The target is methylated-DNA--[protein]-cysteine S-methyltransferase, a DNA repair protein from Pseudomonadota.

Target sequence: MSGAKKAGDDPVARWLDAYFHGRWLPLPPLAAARSPFQQRLRAFLWRIPPGATCTYGQLATRMNSAPRAVGQALRANPLPVLVPCHRVVAADGLGGFAAPGHWKRALLAWERRFR

Starting nanobody (VHH): QVQLVESGGGLVQPGGSLRLSCVDSRSILSRSLNNWYRQAPGKERELVAALLPNGGTVYADSVKGRFTISRDNAKNTVYLQMRDLKPEDTAVYYCNLFNLLRGEDSPWGQGTQVTVSS

The two are predicted to dock like this:
Amino acid sequence: MSGAKKAGDDPVARWLDAYFHGRWLPLPPLAAARSPFQQRLRAFLWRIPPGATCTYGQLATRMNSAPRAVGQALRANPLPVLVPCHRVVAADGLGGFAAPGHWKRALLAWERRFR
Amino acid sequence: QVQLVESGGGLVQPGGSLRLSCVDSRSILSRSLNNWYRQAPGKERELVAALLPNGGTVYADSVKGRFTISRDNAKNTVYLQMRDLKPEDTAVYYCNLFNLLRGEDSPWGQGTQVTVSS
């Protein structure tokens, strides 16, 4: 799948626009996941409601996997927001300034305004 | 690849105003979360304000009503307008872009110091 998207008729663009205005539309068609593991990951992530979180360990347990494998798959997510990897956090929360995932604070705070 | 330069800090009296600027040399502001953070001595860096791609804003409770985040795409600049400054606002302020297309943070700059004299 190419990375280019056309403006105006792109259902992903419409979905993202709605998201950033606090509206939760049904997911548009998305590019196929690159692996069965990625496909399973997406399915679990879509069950996490806006503003809610899940730890890497909790998600790994649900997927019969390990936190490292889950973390690698989340970092490889080509569709941020649509596939809500920002809802997966470390067991001690979002961590400090230098920790991965500080950007998740902004997205989660946004989602919590409409929860 | 992205370089951010913060400016506009300084020494100000309580109740005063400053406008911080963050210039993005690579022009990716409109496809990114545009964030301002601050770090006071001995404290962890905290999110102060975020500007979403479609203009939505998020503020820390401690700054709501006093700070305004904005963007000028023609100048590749994100601003933090600070009003009614208080001694507890004393910190180094950093901007950061999270690129939504790539899932990546920008590198951190040196920040800009804001000092509110008591």
């Amino acid at each position: 799948m190419s990375g280019a998207k056309k403006a105006g008729d792109d259902p992903v663009a419409r979905w993202l626009d709605a998201y950033f205005h606090g509206r939760w539309l049904p997911l548009p068609p998305l590019a196929a996941a690159r692996s069965p593991f990625q496909q399973r990951l997406r399915a679990f992530l879509w069950r996490i409601p806006p503003g809610a979180t899940c730890t890497y360990g909790q998600l790994a347990t649900r997927m019969n996997s390990a936190p490292r494998a889950v973390g690698q798959a989340l970092r490889a997510n080509p569709l941020p927001v649509l596939v809500p990897c920002h809802r997966v956090v470390a067991a001690d929360g979002l961590g400090g300034f230098a920790a991965p995932g500080h950007w998740k604070r902004a997205l989660l705070a946004w989602e919590r305004r409409f929860r | 690849q992205v370089q951010l330069v913060e400016s506009g800090g300084g020494l100000v009296q309580p109740g005063g105003s400053l406008r911080l600027s963050c210039v993005d040399s690579r022009s990716i502001l409109s496809r990114s979360l545009n964030n301002w953070y601050r770090q006071a001595p001995g404290k962890e860096r905290e999110l102060v304000a975020a500007l979403l791609p479609n203009g939505g804003t998020v503020y820390a409770d401690s700054v709501k009503g006093r700070f305004t985040i904005s963007r000028d795409n023609a100048k590749n600049t994100v601003y933090l307008q600070m009003r009614d400054l208080k001694p507890e606002d004393t910190a180094v302020y950093y901007c950061n872009l999270f690129n939504l297309l790539r899932g990546e943070d920008s590198p951190w700059g040196q920040g800009t110091q804001v000092t509110v004299s008591s």

The site spans the target's helical stretches V12 to F20 and H102 to R113, plus a loop around P80. Numbering runs sequentially along each chain and follows no antibody scheme. All structures and outcomes are computed by a model, with nothing measured at the bench.

Swaps are always in the binder. Each variant is built from the best design so far, the parent, and replaces it only by outperforming it.

## Variant 1

What does L52W/N96Y, in CDR2 and CDR3, do to the starting design?

Predicted binding is reduced. Both swaps add aromatic bulk, but neither design is placed reliably on the target, so contacts cannot explain the result.

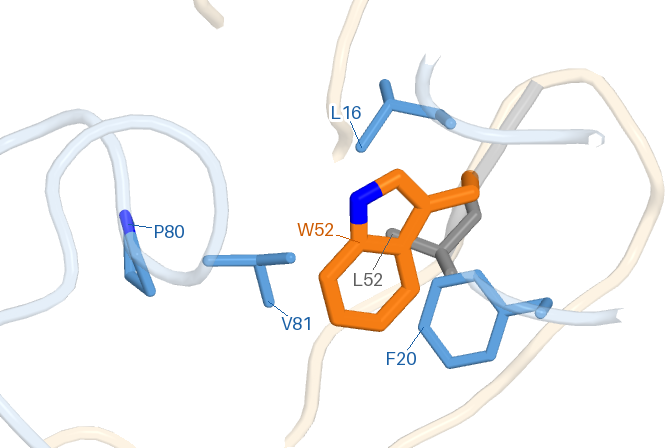
L52W near target L16, F20, P80 and V81, with the parent laid onto the variant's pose (old side chain gray, new orange, target residues blue). The close-ups each come from a single predicted structure, whose polar contacts are dashed; the text follows the consensus of the predictions, so the two can differ.

## Variant 2

How does N54R/D105T fare in the same loops?

It underperforms in silico. The binder's charge shifts toward positive, but its placement remains too uncertain to suggest a cause.

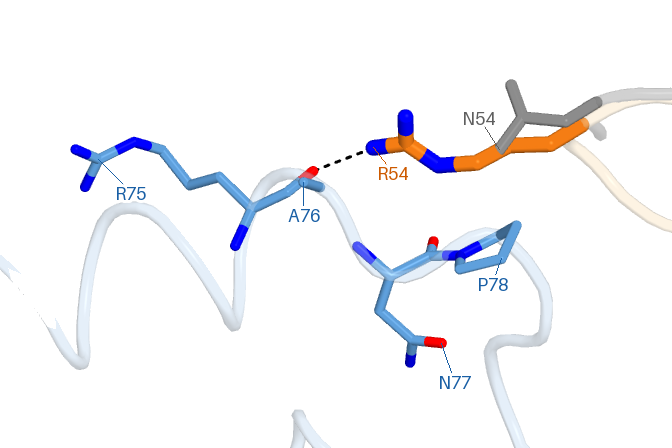
N54R near target R75, A76, N77 and P78, with the parent laid onto the variant's pose.

## Variant 3

What follows from N96H/D105S, both in CDR3?

The variant is inferior by the score. Again, there is no dependable pose in which to interpret these polar swaps.

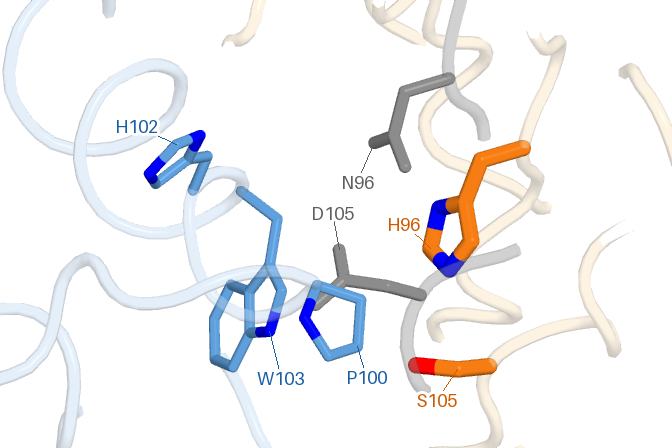
N96H/D105S near target P100, H102 and W103.

## Variant 4

What happens with G56F/F98I, in CDR2 and CDR3?

Predicted binding is greatly improved, and this becomes the parent. The binder now has a credible pose, with its F56 against target A109, W110 and R113 and its I98 against target W103. A ring in place of glycine plausibly covers nonpolar helix surface, though neither swap can be credited alone.

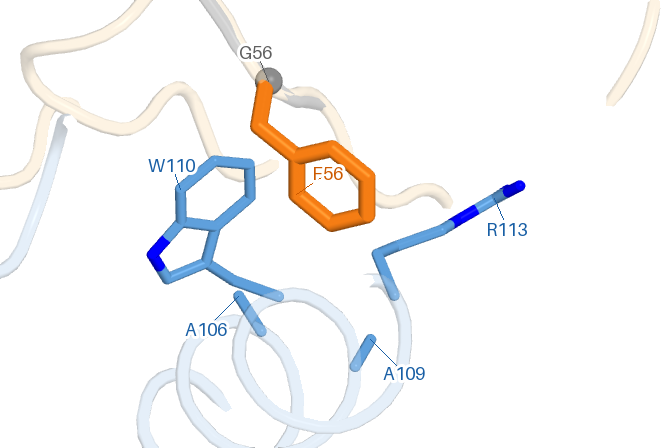
G56F near target A106, A109, W110 and R113, with the previous parent laid onto the new pose.

## Variant 5

How does CDR2 respond to P53L/N54T?

By the model, the variant is far less likely to bind. The parent's P53 and N54 both rest on target F20, while N54 also hydrogen-bonds to that residue's backbone and touches target W110. The variant has no reliable pose, perhaps because the rigid proline, the asparagine or both hold this turn in place.

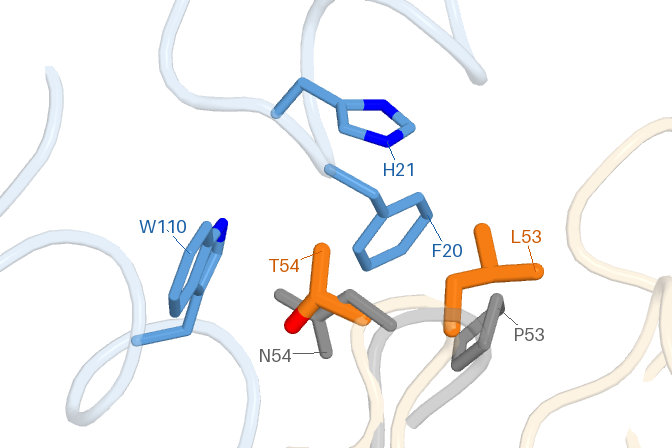
P53L/N54T near target F20, H21 and W110, with the variant laid onto the parent's pose.

## Variant 6

What is the effect of V58D/E104R, in CDR2 and CDR3?

The variant outperforms the parent in silico, and both swaps carry forward. Binder D58 keeps valine's contact with target A106 and adds a salt bridge to target R105, which also gains a hydrogen bond from the backbone of binder Y59. Binder position 104 makes no lasting contact before or after, so the new charge pair is the likelier cause.

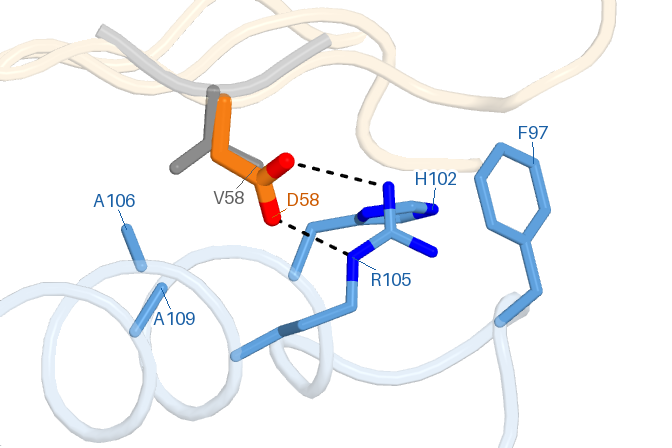
V58D near target H102, R105, A106 and A109.

## Variant 7

How do the conservative swaps D58E/I98L compare?

They are inferior by the score. Binder E58 retains the salt bridge to target R105, and binder L98 touches target P80 as well as W103. These contacts do not explain the decline.

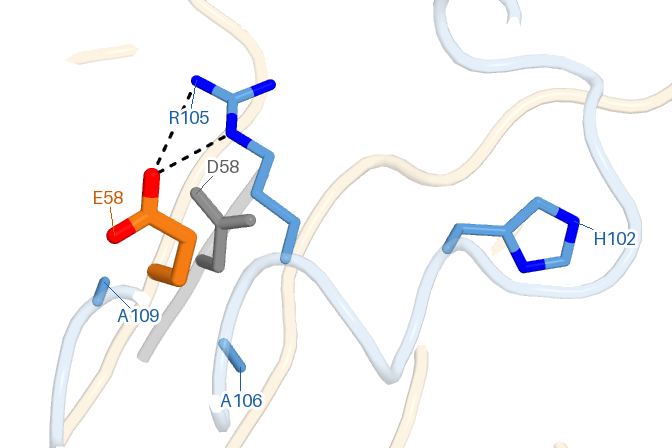
D58E near target H102, R105, A106 and A109.

## Variant 8

What comes of Y59W/I98R, in CDR2 and CDR3?

Predicted binding is reduced. Binder W59 keeps the backbone hydrogen bond to target R105, and binder R98 still lies against target W103. A charge may be costly in that nonpolar spot, but the contacts themselves offer no explanation.

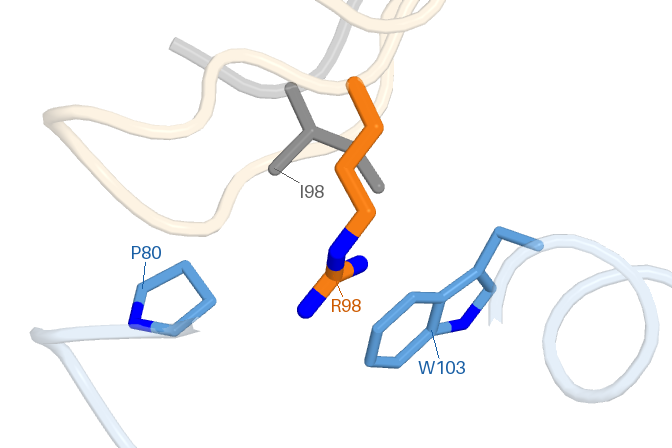
I98R near target P80 and W103.

## Variant 9

Where does I98Y/L100V, within CDR3, leave the design?

It underperforms heavily in silico. Binder Y98 stays on target W103, while the shorter V100 keeps target L16, F20 and V81 but loses P80. Binder Y37 and L101 gain contacts, yet binder L47, L52 and D58 part from target H102, L107 and A106, respectively. This suggests that the altered side-chain sizes shift the wider interface.

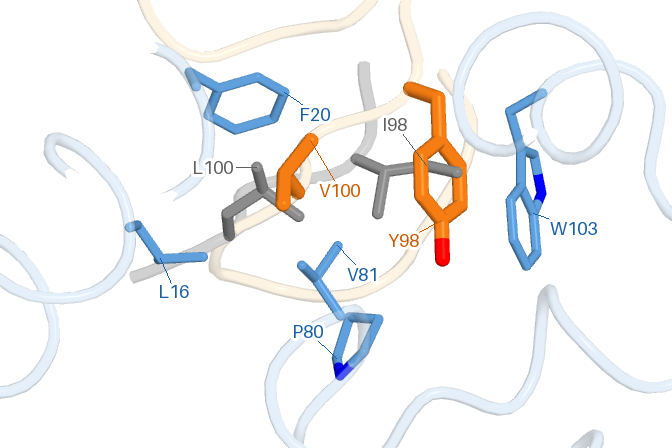
I98Y/L100V near target L16, F20, P80, V81 and W103.

## Variant 10

What does the model make of P53I/F56Y in CDR2?

It rates the variant less likely to bind. Binder I53 still meets target F20, and binder Y56 adds target R113 to A106, A109 and W110. However, binder L33 loses target L107, possibly because replacing proline or adding a hydroxyl changes how the binder sits.

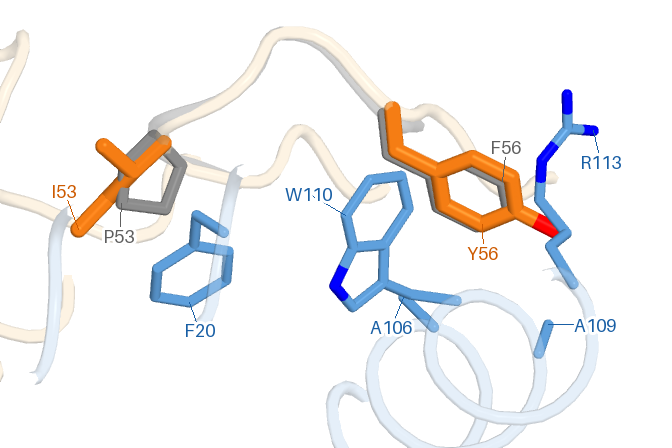
P53I/F56Y near target F20, A106, A109, W110 and R113.

## Variant 11

How does CDR3 take I98L/G103L?

The result is inferior by the score. Binder L98 keeps target W103, and binder L103 presses on target P80, where glycine only grazed P78 and P80. The contacts show no clear cause, though lost glycine flexibility or the changed branching at position 98 could matter.

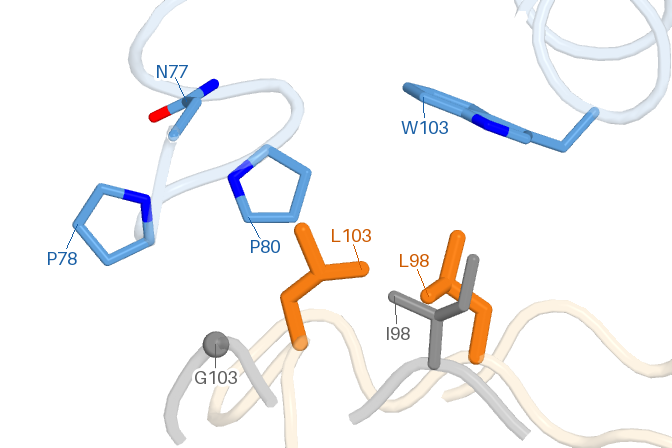
I98L/G103L near target N77, P78, P80 and W103.

## Variant 12

What happens when F56N/L101K makes CDR2 and CDR3 more polar?

Predicted binding is reduced. Binder N56 only brushes target W110 and R113, giving up the ring's packing. Binder K101 trades leucine's contacts with target V12 and A13 for a salt bridge to target D10, which apparently cannot repay the lost nonpolar contact.

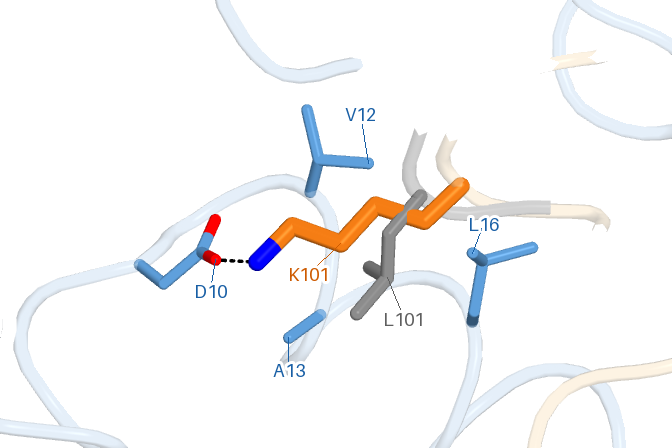
L101K near target D10, V12, A13 and L16.

## Variant 13

How does F56G/I98L stand against the parent?

It underperforms in silico. Lacking a side chain, binder G56 loses target A106, A109 and W110, while binder L98 keeps target W103 and adds P80. The missing ring is a plausible cause, but every variant containing I98L also underperforms.

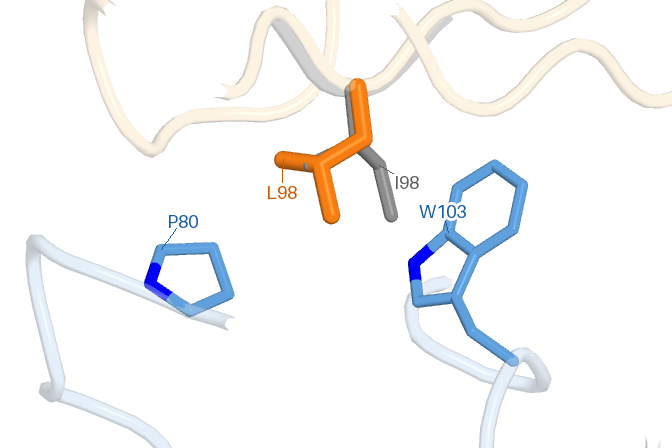
I98L near target P80 and W103.

## Variant 14

What results from D58S/L100Q, in CDR2 and CDR3?

Predicted binding is sharply reduced. Binder S58 still touches target A106, but target R105 loses both its salt bridge and its hydrogen bond with binder Y59. The polar Q100 keeps target L16 and F20 but lets go of P80 and V81. Either set of losses could contribute.

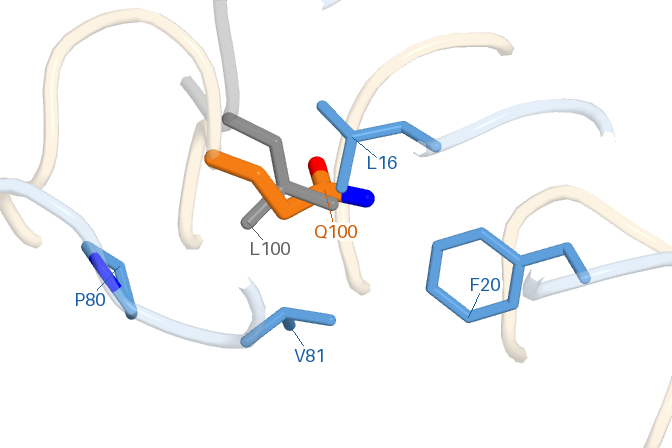
L100Q near target L16, F20, P80 and V81.

## Variant 15

What does R31W/L33I do in CDR1?

The variant is superior by the score and becomes the parent. Where binder R31 only skimmed target A13, W31 lies against A13, L16 and D17. Binder I33 keeps leucine's contacts with target W103 and L107, so the broad indole covering the helix is the likelier source of the gain.

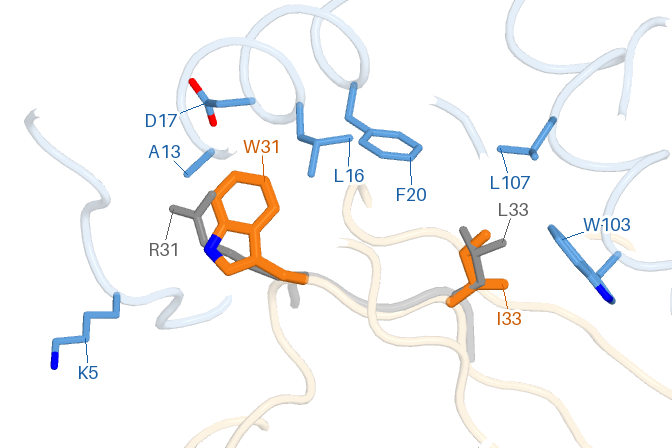
R31W/L33I near target A13, L16, D17, W103 and L107.

## Variant 16

How does L29I/D105F, in CDR1 and CDR3, turn out?

Predicted binding is essentially unchanged, and the parent stays. Binder position 29 has no stable target contact in either design. Binder F105 gains a contact with target W103 that aspartate lacked, without evident benefit.

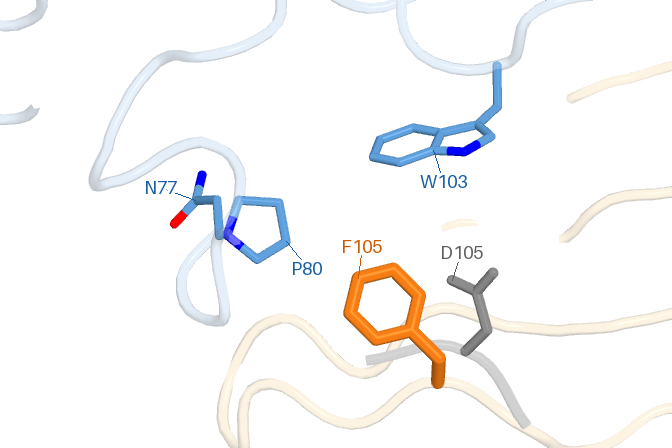
D105F near target N77, P80 and W103.

## Variant 17

What is the verdict on S30G/I33Y in CDR1?

The variant is much less likely to bind, by the model. Binder position 30 stays out of steady contact. Binder Y33 keeps target W103 and L107 and adds a hydrogen bond to the W103 backbone, but binder framework residue L47 loses its contact with W103. Tyrosine may crowd this spot, or glycine may loosen the loop.

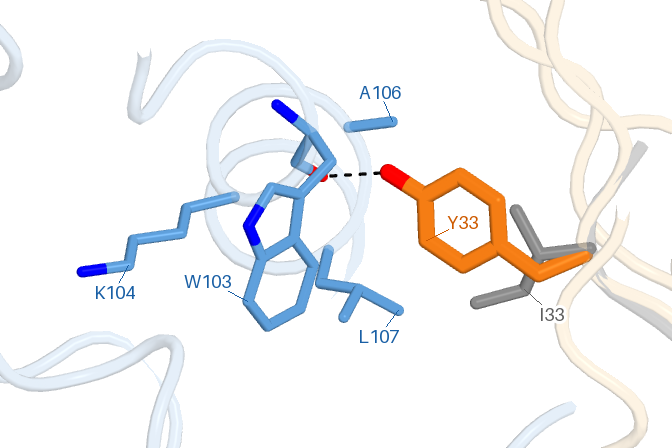
I33Y near target W103, K104, A106 and L107.

## What this target wants

The best design carries G56F/F98I, V58D/E104R and R31W/L33I. It far outperforms the start in silico, though its predicted interface is only moderately confident.

Final sequence: QVQLVESGGGLVQPGGSLRLSCVDSRSILSWSINNWYRQAPGKERELVAALLPNGFTDYADSVKGRFTISRDNAKNTVYLQMRDLKPEDTAVYYCNLINLLRGRDSPWGQGTQVTVSS

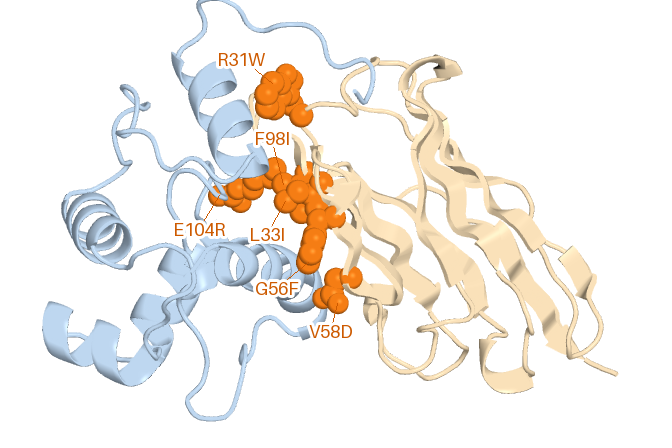
The whole final complex, with the target pale blue, the binder pale orange and side chains that differ from the start as orange spheres.

The predictions favor a largely nonpolar binder face. Aromatics cover the helices, with binder W31 on target A13, L16 and D17 and binder F56 on target A106, A109, W110 and R113. The binder's aliphatic I33, L47, A50 and I98 gather around target W103, while its L52 spans target F20 and the helix bearing L107. Binder leucines 100 and 101 cover the patch running from target V12 and L16 to P80 and V81.

The favored polar contacts come from CDR2. Binder D58 and the Y59 backbone hold target R105, and binder N54, next to P53, bonds to the target F20 backbone.

Because the swaps come in pairs, these single-position preferences are inferences. The predictions argue against disturbing the binder's P53 and N54 turn, replacing D58, putting bulky residues at 33 or 98, or making 56, 100 and 101 polar. They favor preserving the existing packing over adding an isolated hydrogen bond or salt bridge at its expense.